# Fitting an antibody to the charged and nonpolar surface of HicA

A surface that mixes charged and nonpolar side chains poses a chemical problem: a binder must cover the greasy patches while compensating any charges it takes away from water. Here that surface belonged to HicA, the toxin of a Fibrobacter toxin-antitoxin system. Everything said here about structures and binding was predicted by computation, not measured.

Target sequence: MFYFSKNREINDFCNELVNSHLWEYSRRGKHISIKRTIKETTLNLTVPTTPSDPDAALRFRNKYRRLIRQYLIDNNIISA

Starting antibody Fv: VH: DVQLKQSGSSLVQPSQSLSVTCTVSGFSLTSYPIHWVRQSPGKGLEWLGVIWSNGNTQYNAAFISRLSITKDNSKSQVFFKMNSLQARDTAIYYCAREFSRLSDDGGMDYWGQGTSVTVSS VL: DIQVTQTPSSLSASLGGKVTITCKTSQDVGIDLAWYQHKPGKGPRLLIHYIAFLQPGIPSRFSGSGSGRDYSFSISNLEPEDIATYYCLQDEMPGTFGGGTKLEIK

Modelled complex:
């Protein structure tokens, strides 16, 4: 189990993705990310470690979903 | 290990109620929604409802008048109750965990073994 | 409610072949489209979520794609263990399964 964020919902979500063994924890200095490599593409999502606003988990979820959608578009799996 | 274990098979008479208990292990009900789905011979899979991590529920409109989903987080148990069963309700009933707890969507990745329910005519 | 039309309702194909199953949604569901395999006596098995993301342990011969409100699921290099009923699920709450496709291998 890794530490990602002070926000419990974000921390639990990121750990669940890493526990799938398809995503990995990544840290560069004080910046924490989750990463997934699919063929030659690396999906990378920076994790807010100390978010102060009440909607942080919702915004992180939306950012994750946009990353997934953009991957699908970029790889011609769906159309924009 | 993530597991969902359901109470055993039921023979139910028409107009009676069905109760199924789903006991989970390897994860917390405070972190994952639990969905209920049935498989009937004529209709395939039908989504019935969900209990969210915070205890709120959402039901398929066709079942909302006779369906109740509750849980006890401390016992890791989810309780499914459906009233007024008829022959068309003969099915295998499943509980399932939602894949992503930050989204109301995603796949149901772990399923219970199913509870076979026969409504006698 | 979002309606899902799954076609075909049944398929018969040869070993080593390829099949494609389609689900059409009545509304845009974004990335909230999954594919399940269901065999008698077992619970459904999630194969693909987010249109095209394979679950752990699912072979790459399974694939998914979409265009507008039409979503496709394909199995290439068919094997005997692929005999099952396949369902799509749109998961923009409340969720809706497609009607299912029974796959037989001749």
């Amino acid at each position: 189990m890794f530490y990602f964020s002070k926000n419990r919902e974000i921390n639990d979500f990121c750990n669940e993705l890493v526990n799938s063994h398809l995503w990995e924890y990544s840290r560069r200095g004080k910046h924490i990310s989750i990463k997934r490599t699919i063929k030659e593409t690396t999906l990378n999502l920076t994790v807010p470690t100390t978010p102060s606003d009440p909607d942080a988990a919702l915004r992180f979820r939306n950012k994750y979903r946009r990353l997934i959608r953009q991957y699908l578009i970029d790889n011609n799996i769906i159309s924009a | 290990d993530v597991q969902l274990k359901q109470s055993g098979s039921s023979l139910v008479q028409p107009s009676q109620s069905l109760s199924v208990t789903c006991t989970v292990s390897g994860f917390s009900l405070t972190s994952y929604p639990i969905h209920w789905v049935r498989q009937s011979p004529g209709k395939g899979l039908e989504w019935l409802g969900v209990i969210w991590s915070n205890g709120n529920t959402q039901y398929n409109a066709a079942f909302i008048s006779r369906l109740s989903i509750t849980k006890d987080n401390s016992k890791s148990q989810v309780f499914f109750k459906m009233n007024s069963l008829q022959a068309r309700d003969t099915a295998i009933y499943y509980c399932a965990r939602e894949f992503s707890r930050l989204s109301d969507d995603g796949g149901m990745d772990y399923w219970g073994q199913g509870t076979s329910v026969t409504v006698s005519s | 409610d979002i309606q899902v039309t799954q076609t075909p309702s049944s398929l018969s194909a040869s070993l080593g072949g390829k099949v494609t199953i389609t689900c059409k949604t009545s509304q845009d569901v974004g990335i909230d489209l999954a594919w399940y395999q269901h065999k008698p006596g077992k619970g459904p098995r999630l194969l693909i979520h987010y249109i095209a993301f394979l679950q752990p342990g699912i072979p790459s011969r399974f694939s998914g794609s979409g265009s507008g409100r039409d979503y496709s699921f394909s199995i290439s290099n068919l094997e005997p263990e692929d005999i099952a009923t396949y369902y799509c699920l749109q998961d923009e709450m409340p969720g809706t399964f497609g009607g299912g496709t029974k796959l037989e291998i001749k």

HC and LC mark the antibody's heavy and light chains, each numbered sequentially; all other residues are the target's. Initially, HC CDR-H3 lay against helical residues including Phe13, Glu16 and Arg61, while the LC covered the region around Ile68 and Leu72. Each mutant was made from, and compared with, the current lead.

## HC Arg101 to Ser

Changing HC Arg101 to Ser ranked higher and gave a new lead. This CDR-H3 arginine had packed against target Asp12 and formed a salt bridge with it; serine made no steady contact. Perhaps the bridge had not repaid the cost of confining a long, flexible side chain.

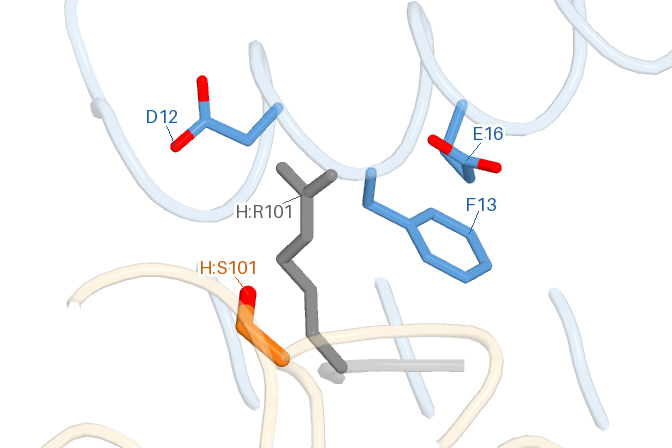
HC Arg101 to Ser near target Asp12, Phe13 and Glu16, with the old side chain gray, the new orange and target residues blue. Each close-up shows one of several predicted models, with close polar atoms joined by dashes; only those that persist from model to model count as bonds in the text.

## HC Arg97 to Gln

The mutation of HC Arg97 to Gln was predicted to weaken binding. Neutral glutamine lost this CDR-H3 position's salt bridge to target Glu16, and HC Phe99 left Leu17, suggesting that arginine also helped position the loop.

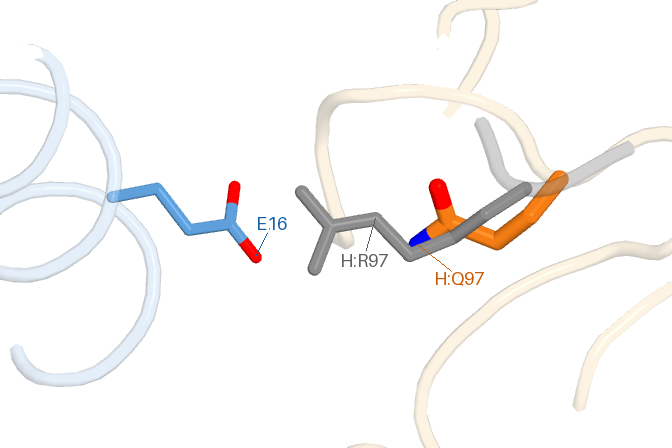
HC Arg97 to Gln beside target Glu16.

## LC Ile31 to Gly

Replacing LC Ile31 with Gly was predicted to be severely damaging. In CDR-L1, isoleucine had rested against target Arg65, Ile68 and Arg69. The mutant could not be placed reliably, plausibly because glycine offered nothing to fill that space.

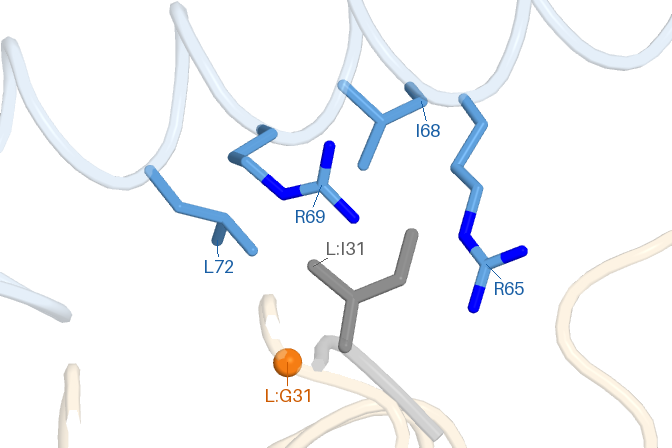
LC Ile31 to Gly among target Arg65, Ile68, Arg69 and Leu72.

## HC Phe99 to Ile

With HC Phe99 changed to Ile, the ranking hardly moved, and the lead stayed. This CDR-H3 residue gave up packing on target Leu17 and only grazed Glu16. The HC Arg97 salt bridge disappeared, but new hydrogen bonds from HC Ser101 to Glu16 may have compensated.

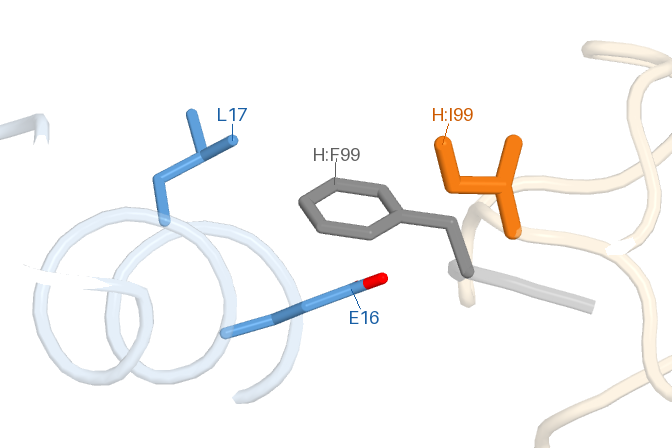
HC Phe99 to Ile near target Glu16 and Leu17.

## HC Arg97 to Leu

The HC Arg97 to Leu mutant ranked far lower, and no dependable binding arrangement emerged. Leucine can neither pair with target Glu16 nor hydrogen-bond through its side chain, which may explain why it fared worse than glutamine.

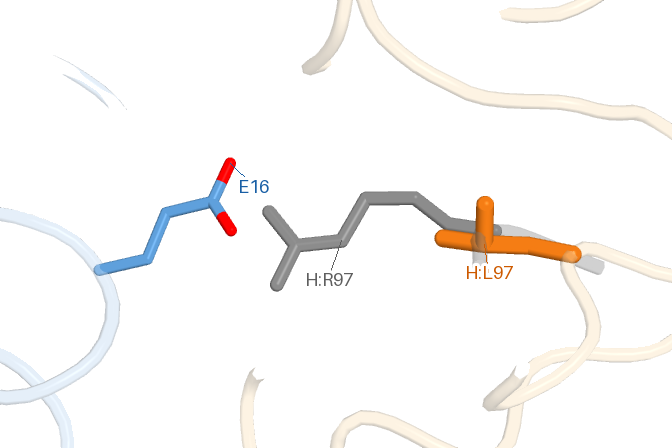
HC Arg97 to Leu beside target Glu16.

## HC Arg97 to Asn and HC Leu102 to Thr

Together, HC Arg97 to Asn and HC Leu102 to Thr were predicted to bind much more weakly. The pair removed the charge facing target Glu16 and shortened the CDR-H3 side chain lying on Glu9, Phe13 and Arg61. The complex became uncertain, and the two effects could not be separated.

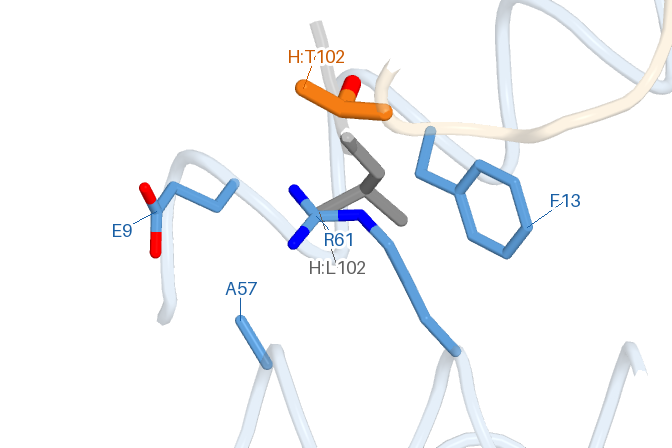
HC Leu102 to Thr among target Glu9, Phe13, Ala57 and Arg61.

## HC Asp104 to Asn

Mutating HC Asp104 to Asn was predicted to be advantageous, and the change was carried forward. In CDR-H3, a salt bridge to target Arg61 gave way to a backbone hydrogen bond. A neutral amide may have been cheaper to desolvate, or eased repulsion with neighboring HC Asp105.

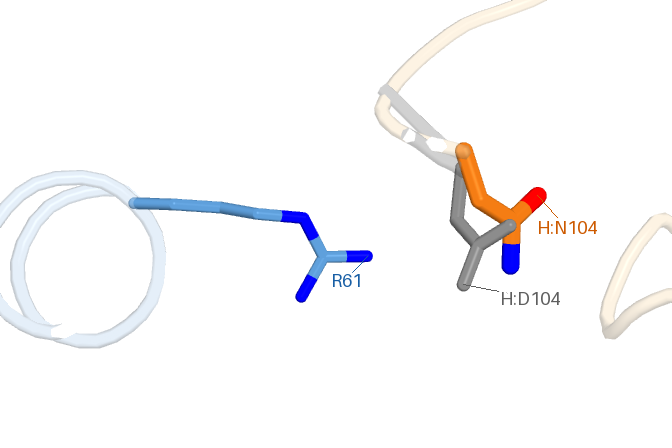
HC Asp104 to Asn beside target Arg61.

## LC Ile31 to Tyr

Substituting Tyr for LC Ile31 ranked far lower. Isoleucine's packing on target Arg65, Ile68 and Arg69 gave way to an unreliable placement. Taken with glycine, this suggested a space suited to a medium-sized nonpolar side chain.

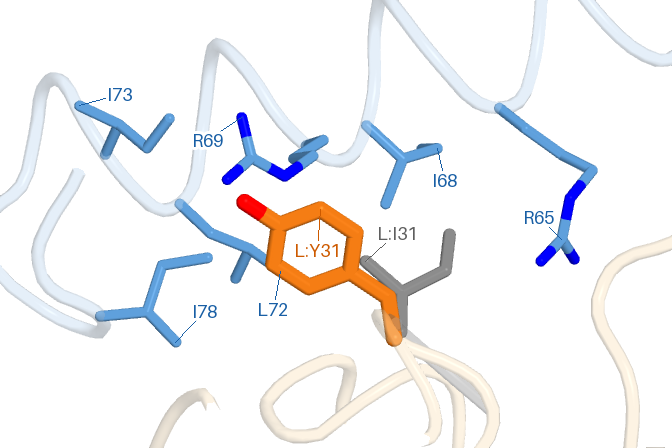
LC Ile31 to Tyr, overlaid on the earlier pose near target Arg65, Ile68, Arg69 and Leu72.

## LC Phe53 to Tyr

Predicted binding fell sharply when LC Phe53 became Tyr, leaving no convincing complex. The CDR-L2 phenylalanine had nestled among target Arg36, Ile38, Leu43, Ile68, Tyr71 and Leu72. This largely nonpolar pocket probably lacked room or a partner for the added hydroxyl.

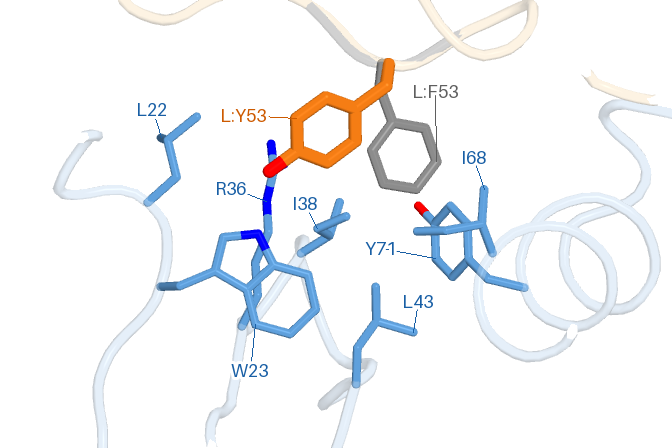
LC Phe53 to Tyr, overlaid on the earlier pose near target Arg36, Ile38, Leu43, Ile68 and Tyr71.

## HC Thr30 to Asn

The change of HC Thr30 to Asn was predicted to be tolerated, but was not kept. A glancing CDR-H1 contact with target Arg8 became a backbone hydrogen bond, perhaps worth little because water competes for such bonds.

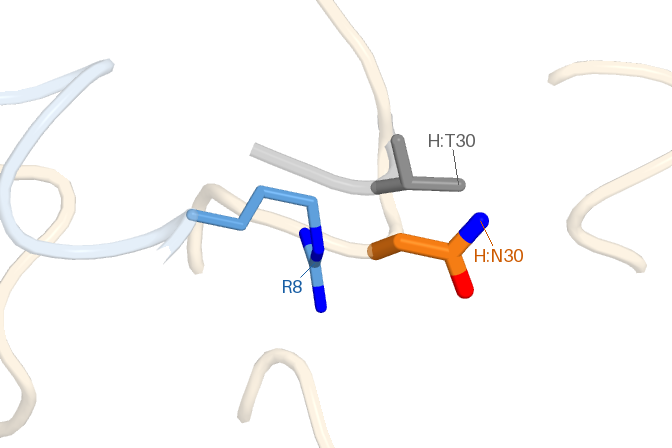
HC Thr30 to Asn beside target Arg8.

## HC Ser101 to Asn and LC Ala52 to Trp

Combining HC Ser101 to Asn with LC Ala52 to Trp ranked lower. Serine had by now acquired a hydrogen bond to the target Phe13 backbone, whereas asparagine only brushed that region. In CDR-L2, tryptophan extended alanine's Ile77 contact to Ile38, Tyr71 and Leu72, but LC Phe53 lost Leu43. Either mutation could have been responsible.

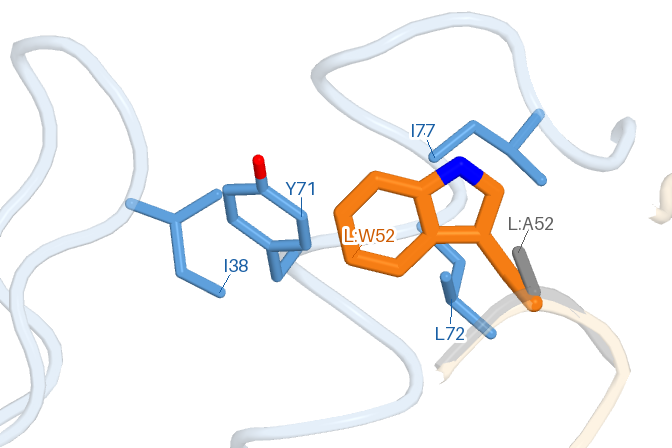
LC Ala52 to Trp among target Ile38, Tyr71, Leu72 and Ile77.

## HC Asn104 to Ile and LC Ile51 to Phe

Pairing HC Asn104 to Ile with LC Ile51 to Phe was predicted to be very damaging. Asparagine had made a backbone hydrogen bond to target Arg61, and the CDR-L2 isoleucine had touched Leu72 and Ile78. Lost polarity or added bulk might have been the cause, but no trustworthy structure distinguished them.

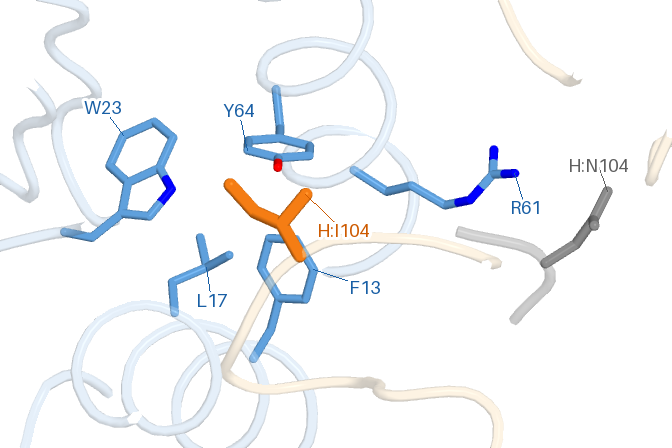
HC Asn104 to Ile, overlaid on the earlier pose near target Phe13, Arg61 and Tyr64.

## HC Tyr32 to Phe and HC Ser103 to Gly

The mutant carrying HC Tyr32 to Phe and HC Ser103 to Gly was predicted to bind more tightly and became the current lead. The CDR-H1 ring now packed on target Asp12 as well as Glu16. Glycine lost serine's backbone hydrogen bond to Arg61, but HC Asn104 gained a hydrogen bond there and HC Leu102 reached Phe60. The loops may have settled more closely, though neither mutation was tested alone.

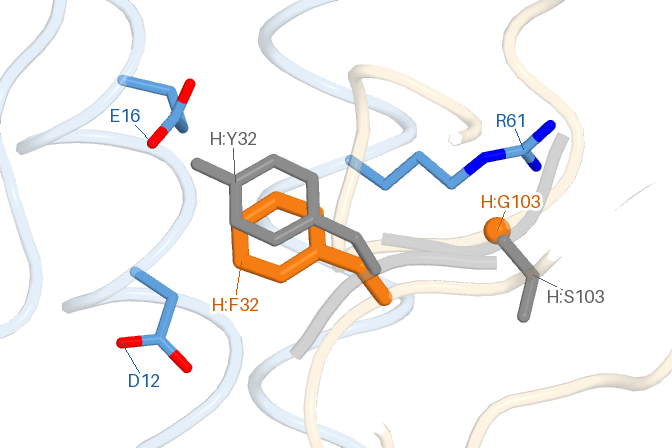
HC Tyr32 to Phe and HC Ser103 to Gly near target Asp12, Glu16 and Arg61.

## LC Ile31 to Tyr and LC Ala52 to Trp

Introducing LC Ile31 to Tyr alongside LC Ala52 to Trp ranked much lower, with no credible placement. Large rings replaced the isoleucine lying on target Arg65, Ile68, Arg69 and Leu72 and the alanine on Ile77. Tyrosine alone had already ranked far lower, so this revealed little about tryptophan.

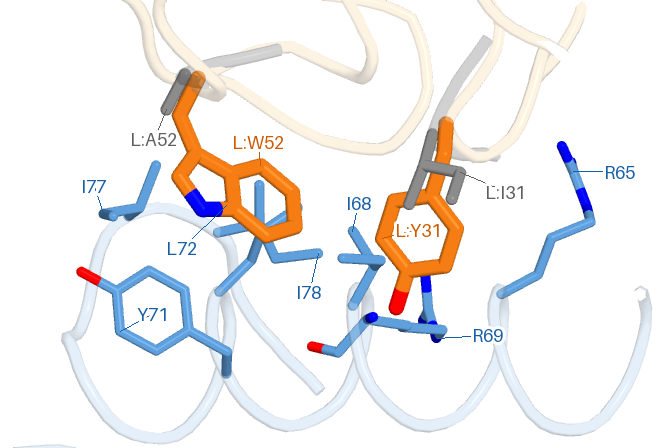
LC Ile31 to Tyr and LC Ala52 to Trp, overlaid on the earlier pose near target Arg65, Ile68, Leu72 and Ile77.

## HC Ser31 to Thr and LC Asp32 to Pro

Much weaker binding was predicted for HC Ser31 to Thr with LC Asp32 to Pro. In CDR-H1, hydrogen bonds to target Arg8 and Asp12 gave way to packing on Asp12. In CDR-L1, proline lost the Arg65 salt bridge, although LC Glu92 formed another. HC Leu102 also left Phe60, suggesting a wider disturbance attributable to either mutation.

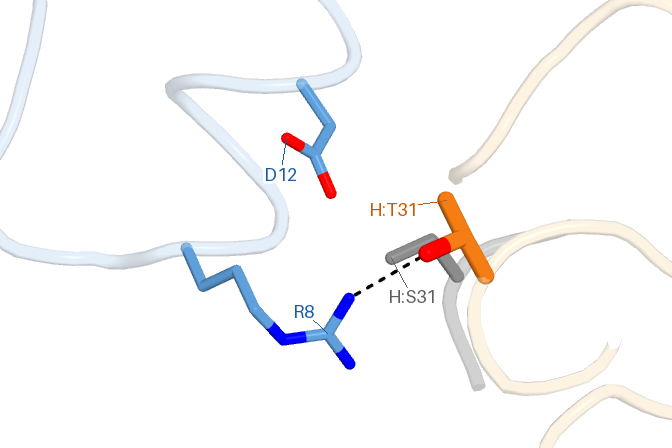
HC Ser31 to Thr beside target Arg8 and Asp12.

## HC Leu102 to Lys and HC Asp109 to Glu

The combination of HC Leu102 to Lys and HC Asp109 to Glu ranked far lower. Leucine had covered target Glu9, Ile10, Phe13, Phe60 and Arg61; lysine retained only Arg61. Glutamate, also in CDR-H3, avoided aspartate's close approach to like-charged Glu16. Putting a charge in a nonpolar patch was the likelier cause, though it was not isolated.

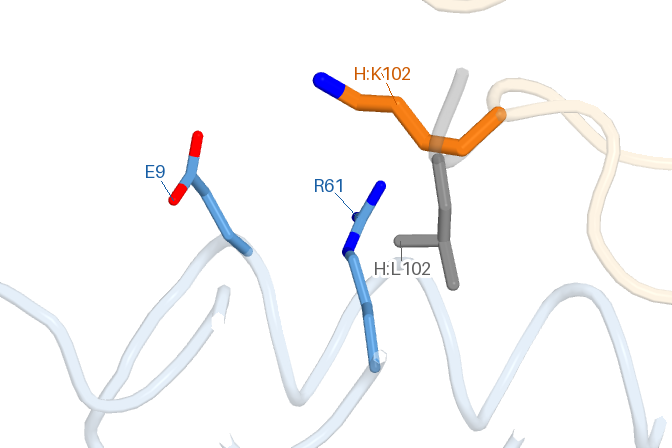
HC Leu102 to Lys near target Glu9 and Arg61, with the old binder overlaid on the new pose.

## HC Ser31 to Arg and HC Asp109 to Asn

Changing HC Ser31 to Arg and HC Asp109 to Asn left the ranking essentially unchanged, and neither was kept. Arginine traded serine's hydrogen bonds for a salt bridge to target Asp12 but crowded like-charged Arg8. Asparagine removed the repulsion with Glu16, which lost its HC Arg97 bridge and bonded to HC Ser101. Gains and losses apparently balanced.

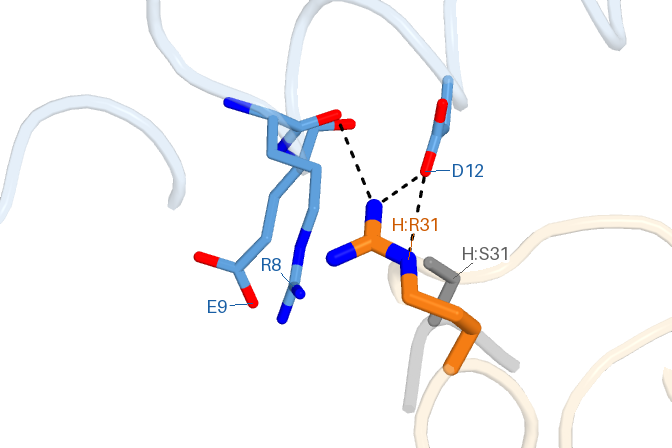
HC Ser31 to Arg near target Arg8, Glu9 and Asp12.

## The final design and what the target favors

The best design ranked far higher than the start, with a moderately confident predicted interface. It carried HC Tyr32 to Phe, Arg101 to Ser, Ser103 to Gly and Asp104 to Asn, with the LC unchanged.

Final sequence: VH: DVQLKQSGSSLVQPSQSLSVTCTVSGFSLTSFPIHWVRQSPGKGLEWLGVIWSNGNTQYNAAFISRLSITKDNSKSQVFFKMNSLQARDTAIYYCAREFSSLGNDGGMDYWGQGTSVTVSS VL: DIQVTQTPSSLSASLGGKVTITCKTSQDVGIDLAWYQHKPGKGPRLLIHYIAFLQPGIPSRFSGSGSGRDYSFSISNLEPEDIATYYCLQDEMPGTFGGGTKLEIK

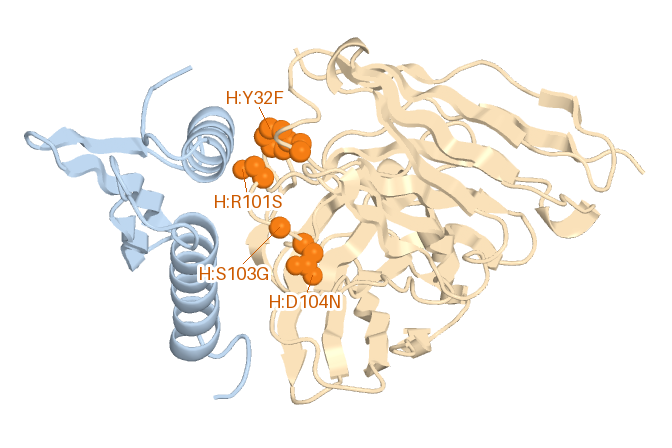
The final complex, with the target pale blue, the binder pale orange and side chains differing from the start as orange spheres.

The predictions favor closely fitted nonpolar side chains: LC Ile31 against target Ile68, LC Phe53 in the pocket by Leu43, and probably HC Leu102 over Phe13 and Phe60. Target Glu16 was best served by keeping HC Arg97, while Arg65 paired with LC Asp32 and HC Asp105.

Elsewhere in CDR-H3, they favor small, neutral residues over additional salt bridges: HC Ser101 and Asn104, with Gly103 supported only together with HC Phe32. They argue against replacing HC Arg97 with a neutral residue, putting glycine or tyrosine at LC position 31, adding a hydroxyl to LC Phe53 and, less certainly, making HC position 102 polar or charged.